Mutations in a minibinder against KdsC

The target was KdsC, the 3-deoxy-D-manno-octulosonate 8-phosphate phosphatase from Pseudomonadota.

Target sequence: MSTDKLSRENIVEYLAGIELLSLDTDGVLTDGGIYFNDAGEEIRKFNVKDGMGIKLAQAKGVKVVIITSSSTPSIGHRAAALGVDHIYLGVSDKREKLTELCADLGLSFDQVVHMGDDLNDIPVMEMVGCPISVADAVQDTIATALFVTDKKGGDGAVREVCDLIVSAKNAGR

Starting binder sequence: GKYRYTLIFVPDPEAAGEDSPEAAIEAADEAAEEYFDEDSDVSLLVFNSGRVIVTLVADEVEVDVEGFTVTIVRVEVN

Folding the sequences together gives this model.
């Protein structure tokens, strides 16, 4: 059974109450590509527009968390440079980690967006009040989401959601 | 006339003793935000070491960032 999707107009109303944006990295902040130079050094490709979106959402008081199964330092470097204070690398159980964070922050799951692209996001997406899929997510992940971005992972999907959150916060004042 | 730019951010030796990967990436991010074309592909390549490279397409890019030497390579886009 798939979840009915909200229109862009209706998701904005839903986003007005959001206090936490939870992000996977690979396939959400990136296109899923993992690159290596000749010395074997791992490289991630990020989108500058997504970073701008994260900073804008944070300026509206929305907390941002990155939760990823990857342990690669480049993700940590990017997140720290954006001022993301909640950075969890090497996480095997994203649902458990997000539950702990929400308890620490005093947030209910109804106040959380999780953006996902793959099957390992589904348990978190089923838990949060606003599950969002990127345009190029796997079909089962898309089926779970309340909203699917027009943009693909690593190609502005996070920026698109951040802009909707900012718009919702401005309208809700 | 647009050009494809590759910007390589290298910490200046005299400033680099306390520079972090985060500072270089932040500088690269801000430089890219200032000069990108809305429709252009803008990539931020982050290495595990914290090195950073920006690729973008723009008419003219001049970058002067305190604490960094920015190597600029450009190729005309046909």
């Amino acid at each position: 059974m798939s979840t009915d999707k909200l229109s862009r107009e209706n998701i904005v109303e839903y986003l007005a109450g959001i206090e936490l944006l939870s992000l996977d990295t690979d396939g959400v902040l990136t296109d899923g590509g993992i690159y290596f130079n000749d010395a074997g050094e791992e490289i991630r490709k990020f989108n500058v527009k997504d970073g701008m979106g994260i900073k804008l959402a944070q300026a509206k008081g929305v907390k941002v968390v990155i939760i990823t199964s990857s342990s690669t330092p480049s993700i940590g470097h990017r997140a720290a440079a954006l001022g993301v204070d909640h950075i969890y690398l090497g996480v095997s159980d994203k649902r458990e980690k997000l539950t702990e964070l929400c308890a620490d922050l005093g947030l209910s799951f109804d106040q959380v967006v999780h953006m996902g692209d793959d099957l390992n996001d589904i348990p978190v997406m089923e838990m949060v009040g606003c599950p969002i899929s990127v345009a190029d997510a796997v079909q089962d992940t898309i089926a779970t989401a309340l909203f699917v971005t027009d943009k693909k992972g690593g190609d502005g999907a996070v920026r698109e959601v951040c802009d909707l959150i900012v718009s919702a916060k401005n309208a809700g004042r | 006339g647009k050009y494809r730019y590759t910007l390589i951010f290298v910490p200046d030796p005299e400033a680099a003793g306390e520079d972090s990967p985060e500072a270089a990436i932040e500088a690269a991010d801000e430089a890219a935000e200032e000069y990108f074309d809305e429709d252009s592909d803008v990539s931020l390549l982050v290495f595990n070491s914290g090195r950073v490279i920006v690729t973008l397409v723009a008419d003219e890019v001049e970058v002067d960032v305190e604490g960094f030497t920015v190597t600029i390579v450009r190729v005309e886009v046909n």

Every structure and every effect on binding described here came from a computer model's assessment of the interface, and none was measured.

The first trial, Glu22Tyr, left predicted affinity about the same. This position in the binder's first helix lay against the target's Ala80 and Ala81, and tyrosine did so just as glutamate had. Two methyl groups offer little surface, which may be why an aromatic ring added nothing. The starting design remained the reference, the best design so far, against which each trial was compared.

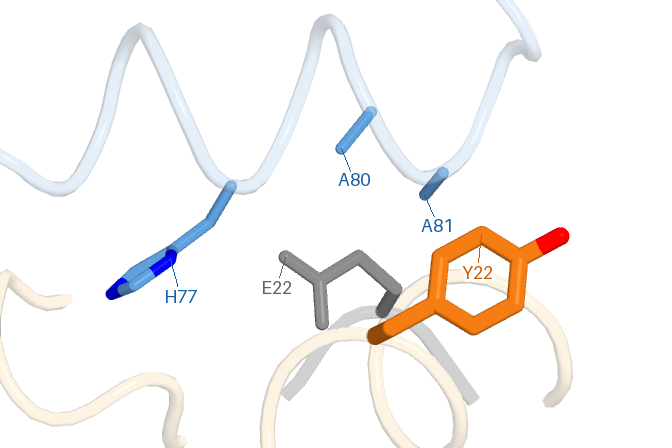
Glu22Tyr beside target His77, Ala80 and Ala81, with the old side chain in gray, the new one in orange and target residues in blue. These views use one predicted model apiece and draw its polar contacts as dashes; a bond that most other predictions lack is treated as absent in the text.

Phe36Arg + Val46Ile was predicted to improve binding. In the binder's second strand, Ile46 kept valine's backbone pairing with target Arg44 and its contacts with Phe46 and Ser74, and also reached Arg78. The extra carbon plausibly filled space there. Loop residue 36 still touched target Lys49, although arginine now put two positive charges together. Elsewhere, the binder lost a salt bridge from Glu33 to target Lys55 and a backbone hydrogen bond from Glu38 to target Lys49. Neither mutation was tested alone, and the pair became the new reference.

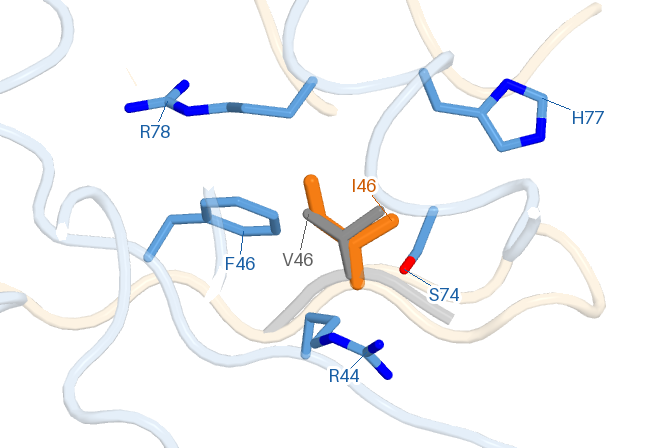
Val46Ile with target Arg44, Phe46, Ser74, His77 and Arg78.

Ile25Met scored below the reference. From the first helix, isoleucine had rested against the target's His77, Arg78 and Ala81, whereas methionine reached only His77 and Ala81. A long, flexible chain may have suited this spot less well than a compact, branched one.

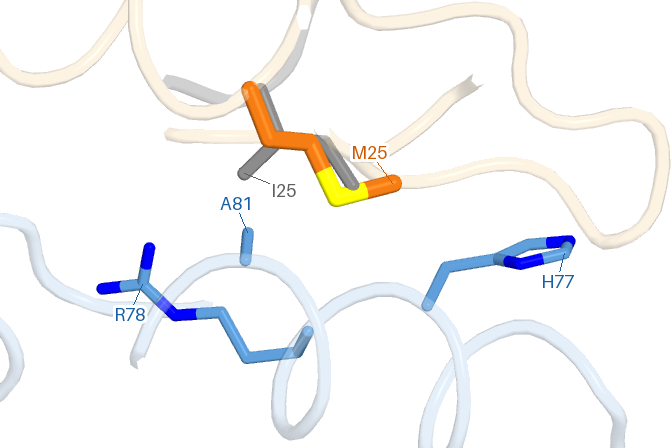
Ile25Met with target His77, Arg78 and Ala81.

With Ser40Asn + Phe47Gln, predicted affinity fell. Ser40, in a binder loop, had only grazed target Lys49, and asparagine made no lasting contact. In the second strand, Gln47 lay over target Glu41 and Ile43 as phenylalanine had, while the neighboring binder residue Asn48 stopped packing against target Glu42. A polar amide is a poorer partner for isoleucine than a phenyl ring is, though the trial did not separate the two mutations.

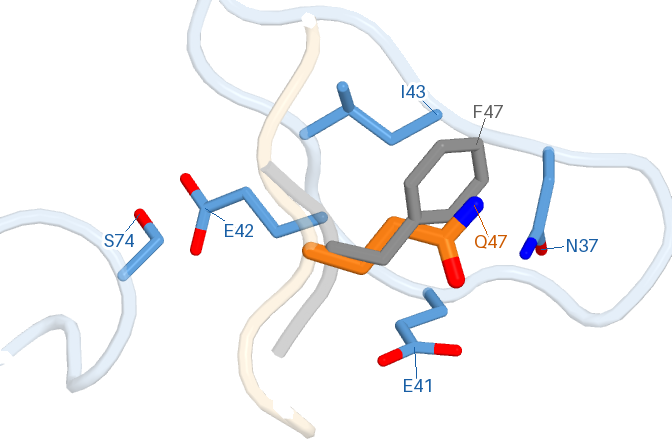
Phe47Gln with target Asn37, Glu41, Glu42, Ile43 and Ser74.

Ala32Val + Glu33Asn + Leu44Gly scored far below the reference, and the model could no longer place the binder with confidence. In the reference, helix residues Ala32 and Glu33 had touched target Val48 and Met52, respectively. Leu44, in the second strand, had paired its backbone with target Phe46 and leaned on Arg78. Glycine removes that side chain and favors strands poorly, while valine and asparagine are both weak helix formers, so any of the three could have contributed.

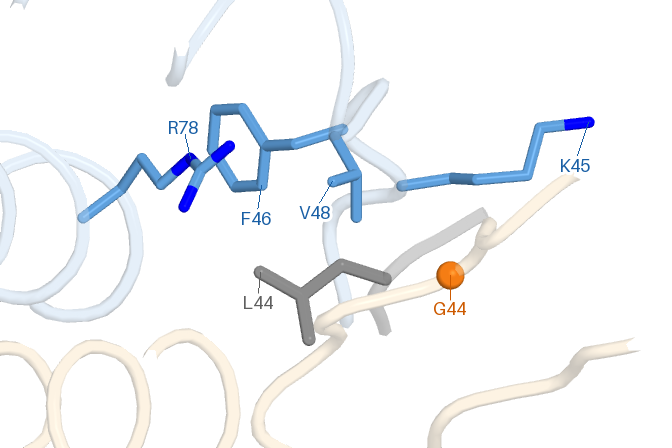
Leu44Gly, laid onto the earlier design's pose, with target Lys45, Phe46, Val48 and Arg78.

Glu22Asp + Leu44Glu was likewise expected to reduce affinity sharply, and gave no reliable binding arrangement. In this reference, Glu22 had hydrogen bonded to target His77 besides touching Ala80 and Ala81, and aspartate has less reach. Glutamate at binder position 44 might have seemed a match for target Arg78, but it brought a charge to a leucine site beside the paired strands. Both trials that removed Leu44 suggested a need for hydrophobic bulk there, although neither isolated it.

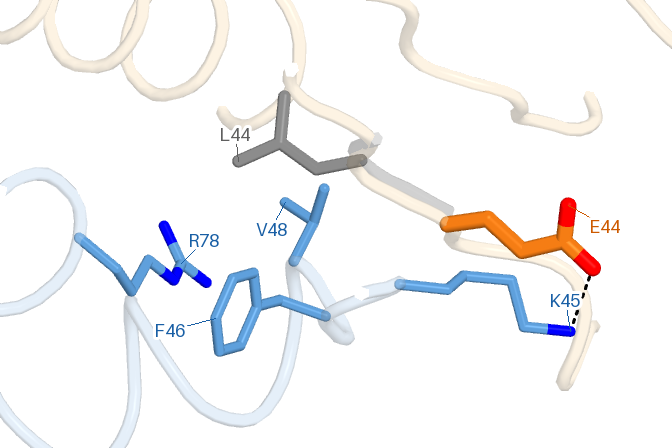
Leu44Glu with target Lys45, Phe46, Val48 and Arg78.

Glu26Asp + Leu45Phe was predicted to impair binding. Shortening helix residue 26 left it scarcely in reach of target Ala81, and binder Glu33 lost contact with target Met52. In the second strand, Phe45 met the same target residues as leucine, Ile43 and Lys45, so the larger ring found no new partner.

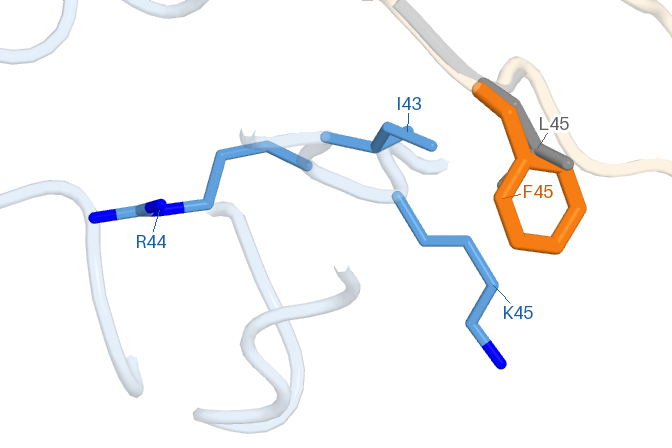
Leu45Phe with target Ile43, Arg44 and Lys45.

Leu45Tyr on its own also scored below the reference. Tyrosine again covered target Ile43 and Lys45, and the backbone of binder Asn48 lost a hydrogen bond to target Glu41. An aromatic ring here may have nudged the end of the binder's strand out of its preferred position.

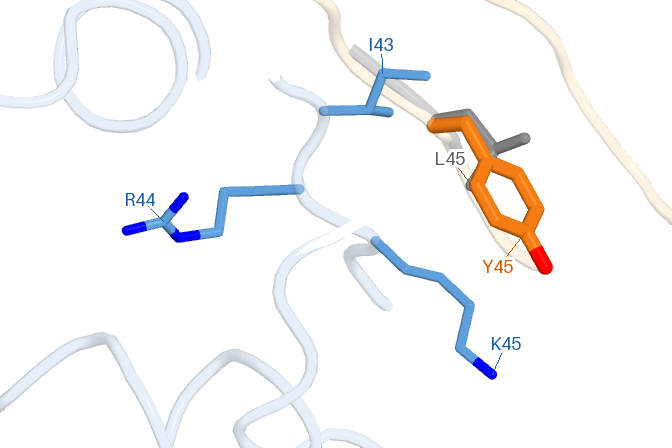
Leu45Tyr with target Ile43, Arg44 and Lys45.

Predicted affinity dropped steeply with Asp29Asn. Asp29, in the first helix, had formed a salt bridge with target Arg78, while asparagine merely brushed Val48, Arg78 and Leu82. The two side chains are nearly identical in size and shape, which pointed to the negative charge as the feature that mattered.

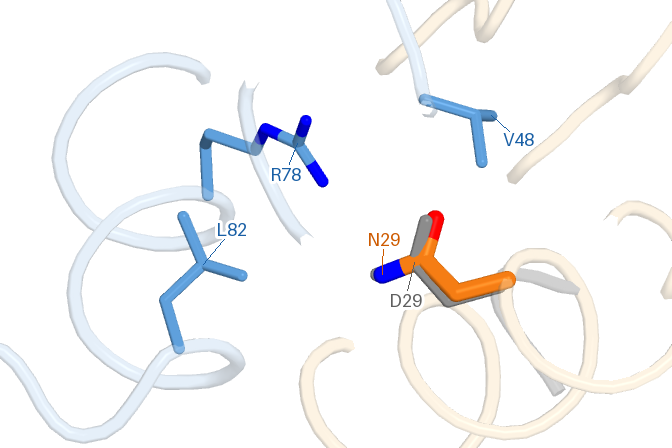
Asp29Asn with target Val48, Arg78 and Leu82.

Phe47His was predicted to be very harmful. Histidine kept the strand's contacts with target Glu41 and Ile43 and even added a hydrogen bond to Asn37, so the contacts alone did not explain the loss. As with glutamine, a more polar side chain may have been a poor substitute for phenylalanine's broad hydrophobic face.

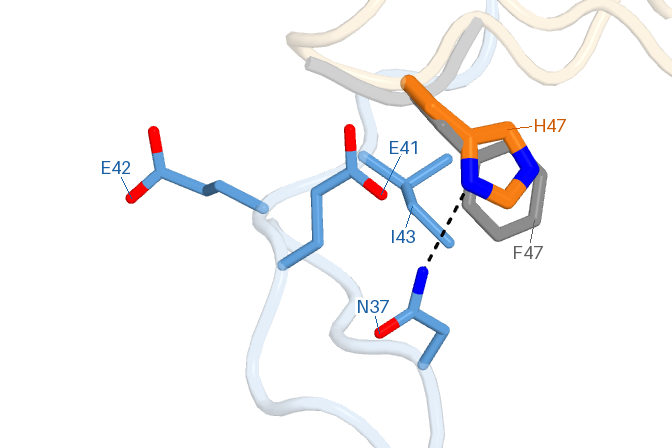
Phe47His with target Asn37, Glu41, Glu42 and Ile43.

Ile25Val was expected to enhance affinity. The smaller helix residue kept contact with target Ala81 but drew away from His77 and Arg78, and binder Asn48 lost its backbone hydrogen bond to target Glu41 and its packing against Glu42. These losses did not account for the gain. Together with the methionine result, it hinted that a short, branched side chain let the helix sit more comfortably. Val25 was carried into the new reference.

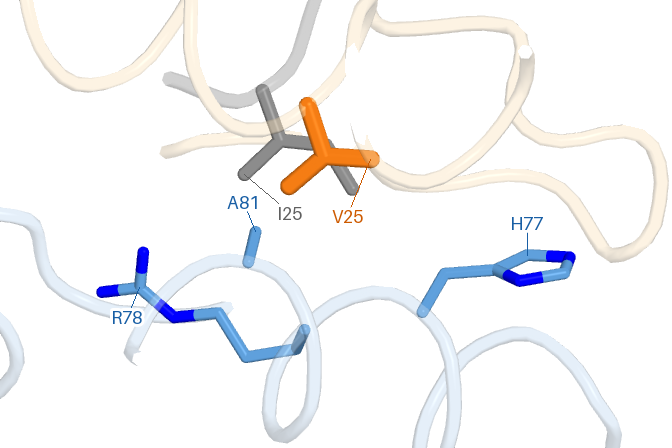
Ile25Val with target His77, Arg78 and Ala81.

Glu22Val + Asp59Glu scored far below that reference. Val22 touched target Ala80 and Ala81 as glutamate had, and binder loop residue 59 had no persistent target contact in either form. Binder Ile46 and Asn48 even gained contacts, with target His77 and Glu42 respectively. Nothing at the interface explained a fall of this size.

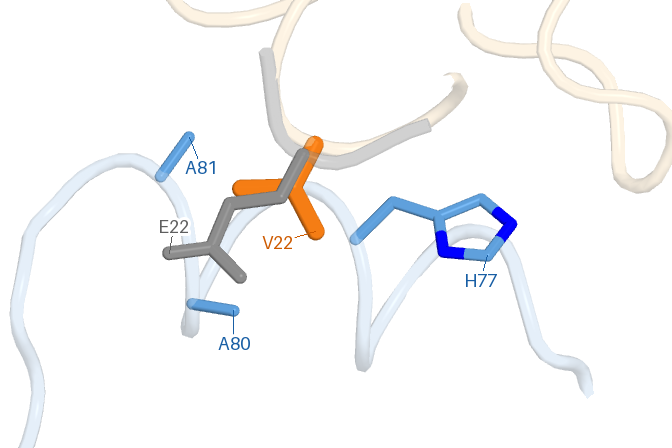
Glu22Val with target His77, Ala80 and Ala81.

Val25Leu + Asp29Met + Asn48Ile was predicted to impair binding severely, leaving the binder's position uncertain. It enlarged the residue facing target Ala81 and removed the charge that paired with Arg78. It also replaced loop residue Asn48, which had paired its backbone with target Glu42, touched Pro73 and hydrogen bonded to Thr72, the Ser74 backbone and, through its own backbone, His77. Isoleucine has no polar side chain to offer such a site. Still, losing Asp29 had already been costly alone, so the cost of replacing Asn48 remained unknown.

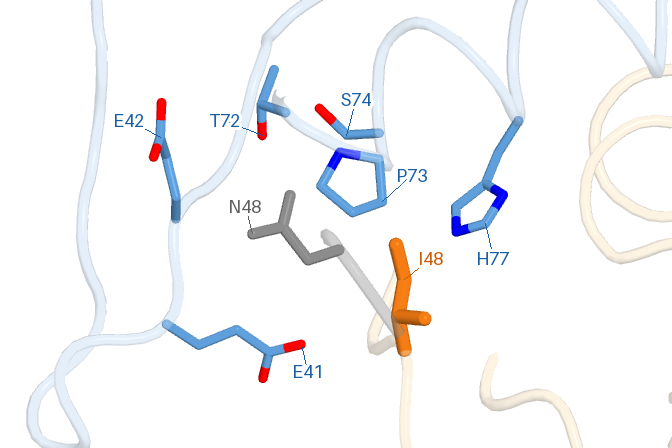
Asn48Ile, laid onto the earlier design's pose, with target Glu41, Glu42, Thr72, Pro73, Ser74 and His77.

For Arg36Glu + Asp41Glu + Phe47Leu, predicted affinity fell a long way. Glu36 still touched target Lys49 and removed a positive charge from near Arg159. However, lengthening binder loop residue 41 broke its salt bridge to target Lys49, though it also ended a close approach to the acidic Asp155. Leu47 kept contact with target Glu41 and Ile43 but not Asn37, and binder Val42 lost its backbone pairing with target Val48. The lost interactions may have outweighed any relief of charge repulsion.

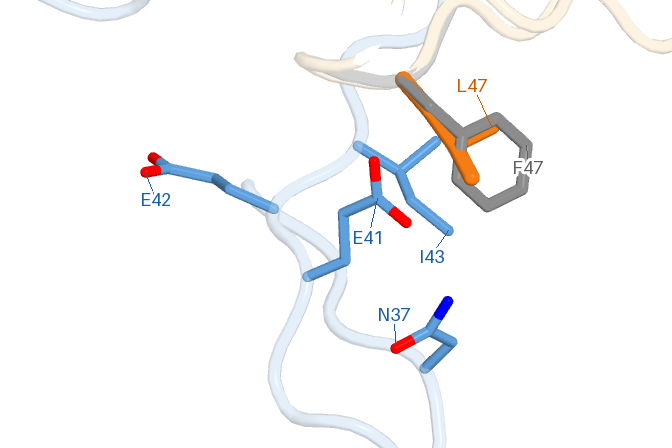
Phe47Leu with target Asn37, Glu41, Glu42 and Ile43.

Ser43Gln + Leu45Phe was expected to reduce affinity. Both sites lay in the second strand, facing target Lys45. Glutamine made only glancing contact where serine had sat snugly, while phenylalanine added contact with target Ile43. Binder residues 25, 44 and 46 gained contacts, but Glu33 parted from target Val48, and Arg36 and Asp41 both let go of target Lys49. This agreed with the earlier aromatic residues at position 45, though glutamine may have shared the cost.

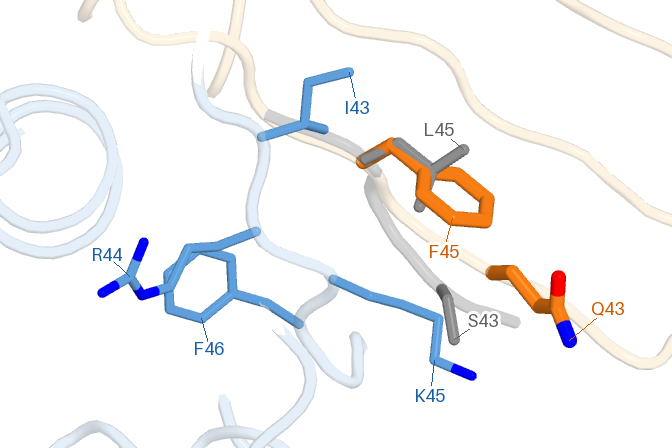
Leu45Phe and Ser43Gln with target Ile43, Arg44, Lys45 and Phe46.

Glu22Val + Asp59Glu + Val75Glu scored above the reference and replaced it. The first two mutations had scored far below the same reference, so the reversal came from adding Val75Glu. Yet this position, in the binder's fourth strand, made no sustained target contact before or after, and neither did residue 59. Val22 stayed against target Ala80 and Ala81, while binder Asn48 lost hydrogen bonds to target Glu42 and Thr72, and binder Ser49 lost its bond to target Glu41. The contacts left the gain unexplained, and an indirect effect through the binder's fold or overall charge was only a possibility.

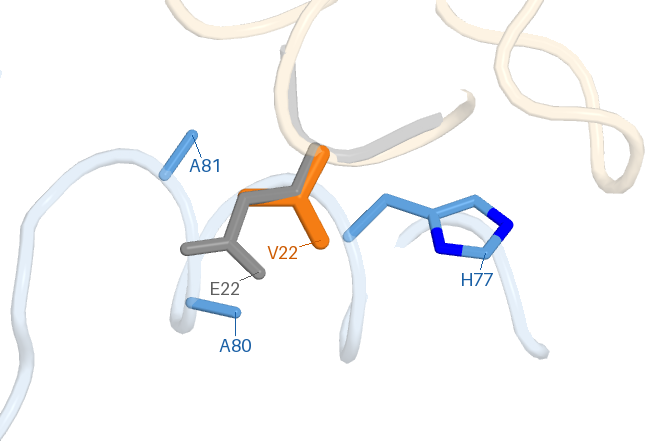
Glu22Val with target His77, Ala80 and Ala81.

Asp29Pro was predicted to weaken binding greatly. Proline touched target Val48 but could not form the salt bridge with Arg78. The nearby helix residues Ala32 and Glu33 lost Val48, and Glu33 also lost Met52, as might be expected if proline distorted the helix. Contacts gained by binder Ile46 and Asn48 did not compensate.

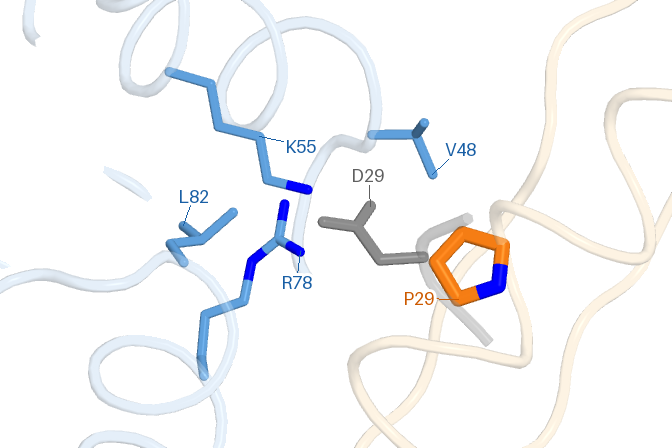
Asp29Pro with target Val48, Lys55, Arg78 and Leu82.

The best design overall therefore carried Glu22Val + Ile25Val + Phe36Arg + Val46Ile + Asp59Glu + Val75Glu. It scored far above the starting design, and its interface was predicted with confidence.

Final binder sequence: GKYRYTLIFVPDPEAAGEDSPVAAVEAADEAAEEYRDEDSDVSLLIFNSGRVIVTLVAEEVEVDVEGFTVTIVREEVN

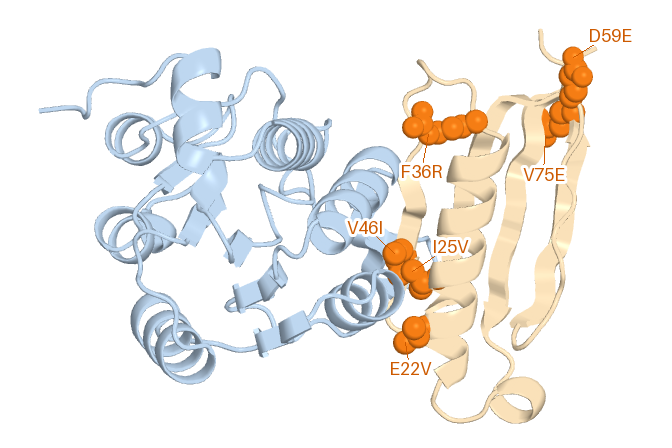
The whole final complex, with the target in pale blue, the binder in pale orange and side chains that differ from the start as orange spheres.

Against this target, the predictions favored a binder strand paired with the target's backbone, through binder Val42, Leu44 and Ile46 to target Val48, Phe46 and Arg44, respectively. Alongside it, a binder helix covered the target's His77 to Ala81 and reached Val48 and Met52. The clearest side-chain preferences were a negative charge at binder position 29, facing target Arg78, and phenylalanine at 47, over target Glu41 and Ile43. Small, branched valine was favored at 25, opposite target Ala81, and leucine at 45, against target Lys45. With less direct evidence, the predictions also favored hydrophobic side chains at binder positions 44 and 46 and asparagine at 48, beside target Pro73 and Ser74. Position 22 accepted tyrosine, but valine scored well there only in a design that also had Glu75.

The predictions argued against neutralizing binder Asp29, putting proline in the helix, making position 47 polar, or placing methionine at 25 or an aromatic ring at 45. They also advised caution over removing Leu44. Added contacts did not reliably raise predicted affinity, and a residue away from the interface could change the outcome.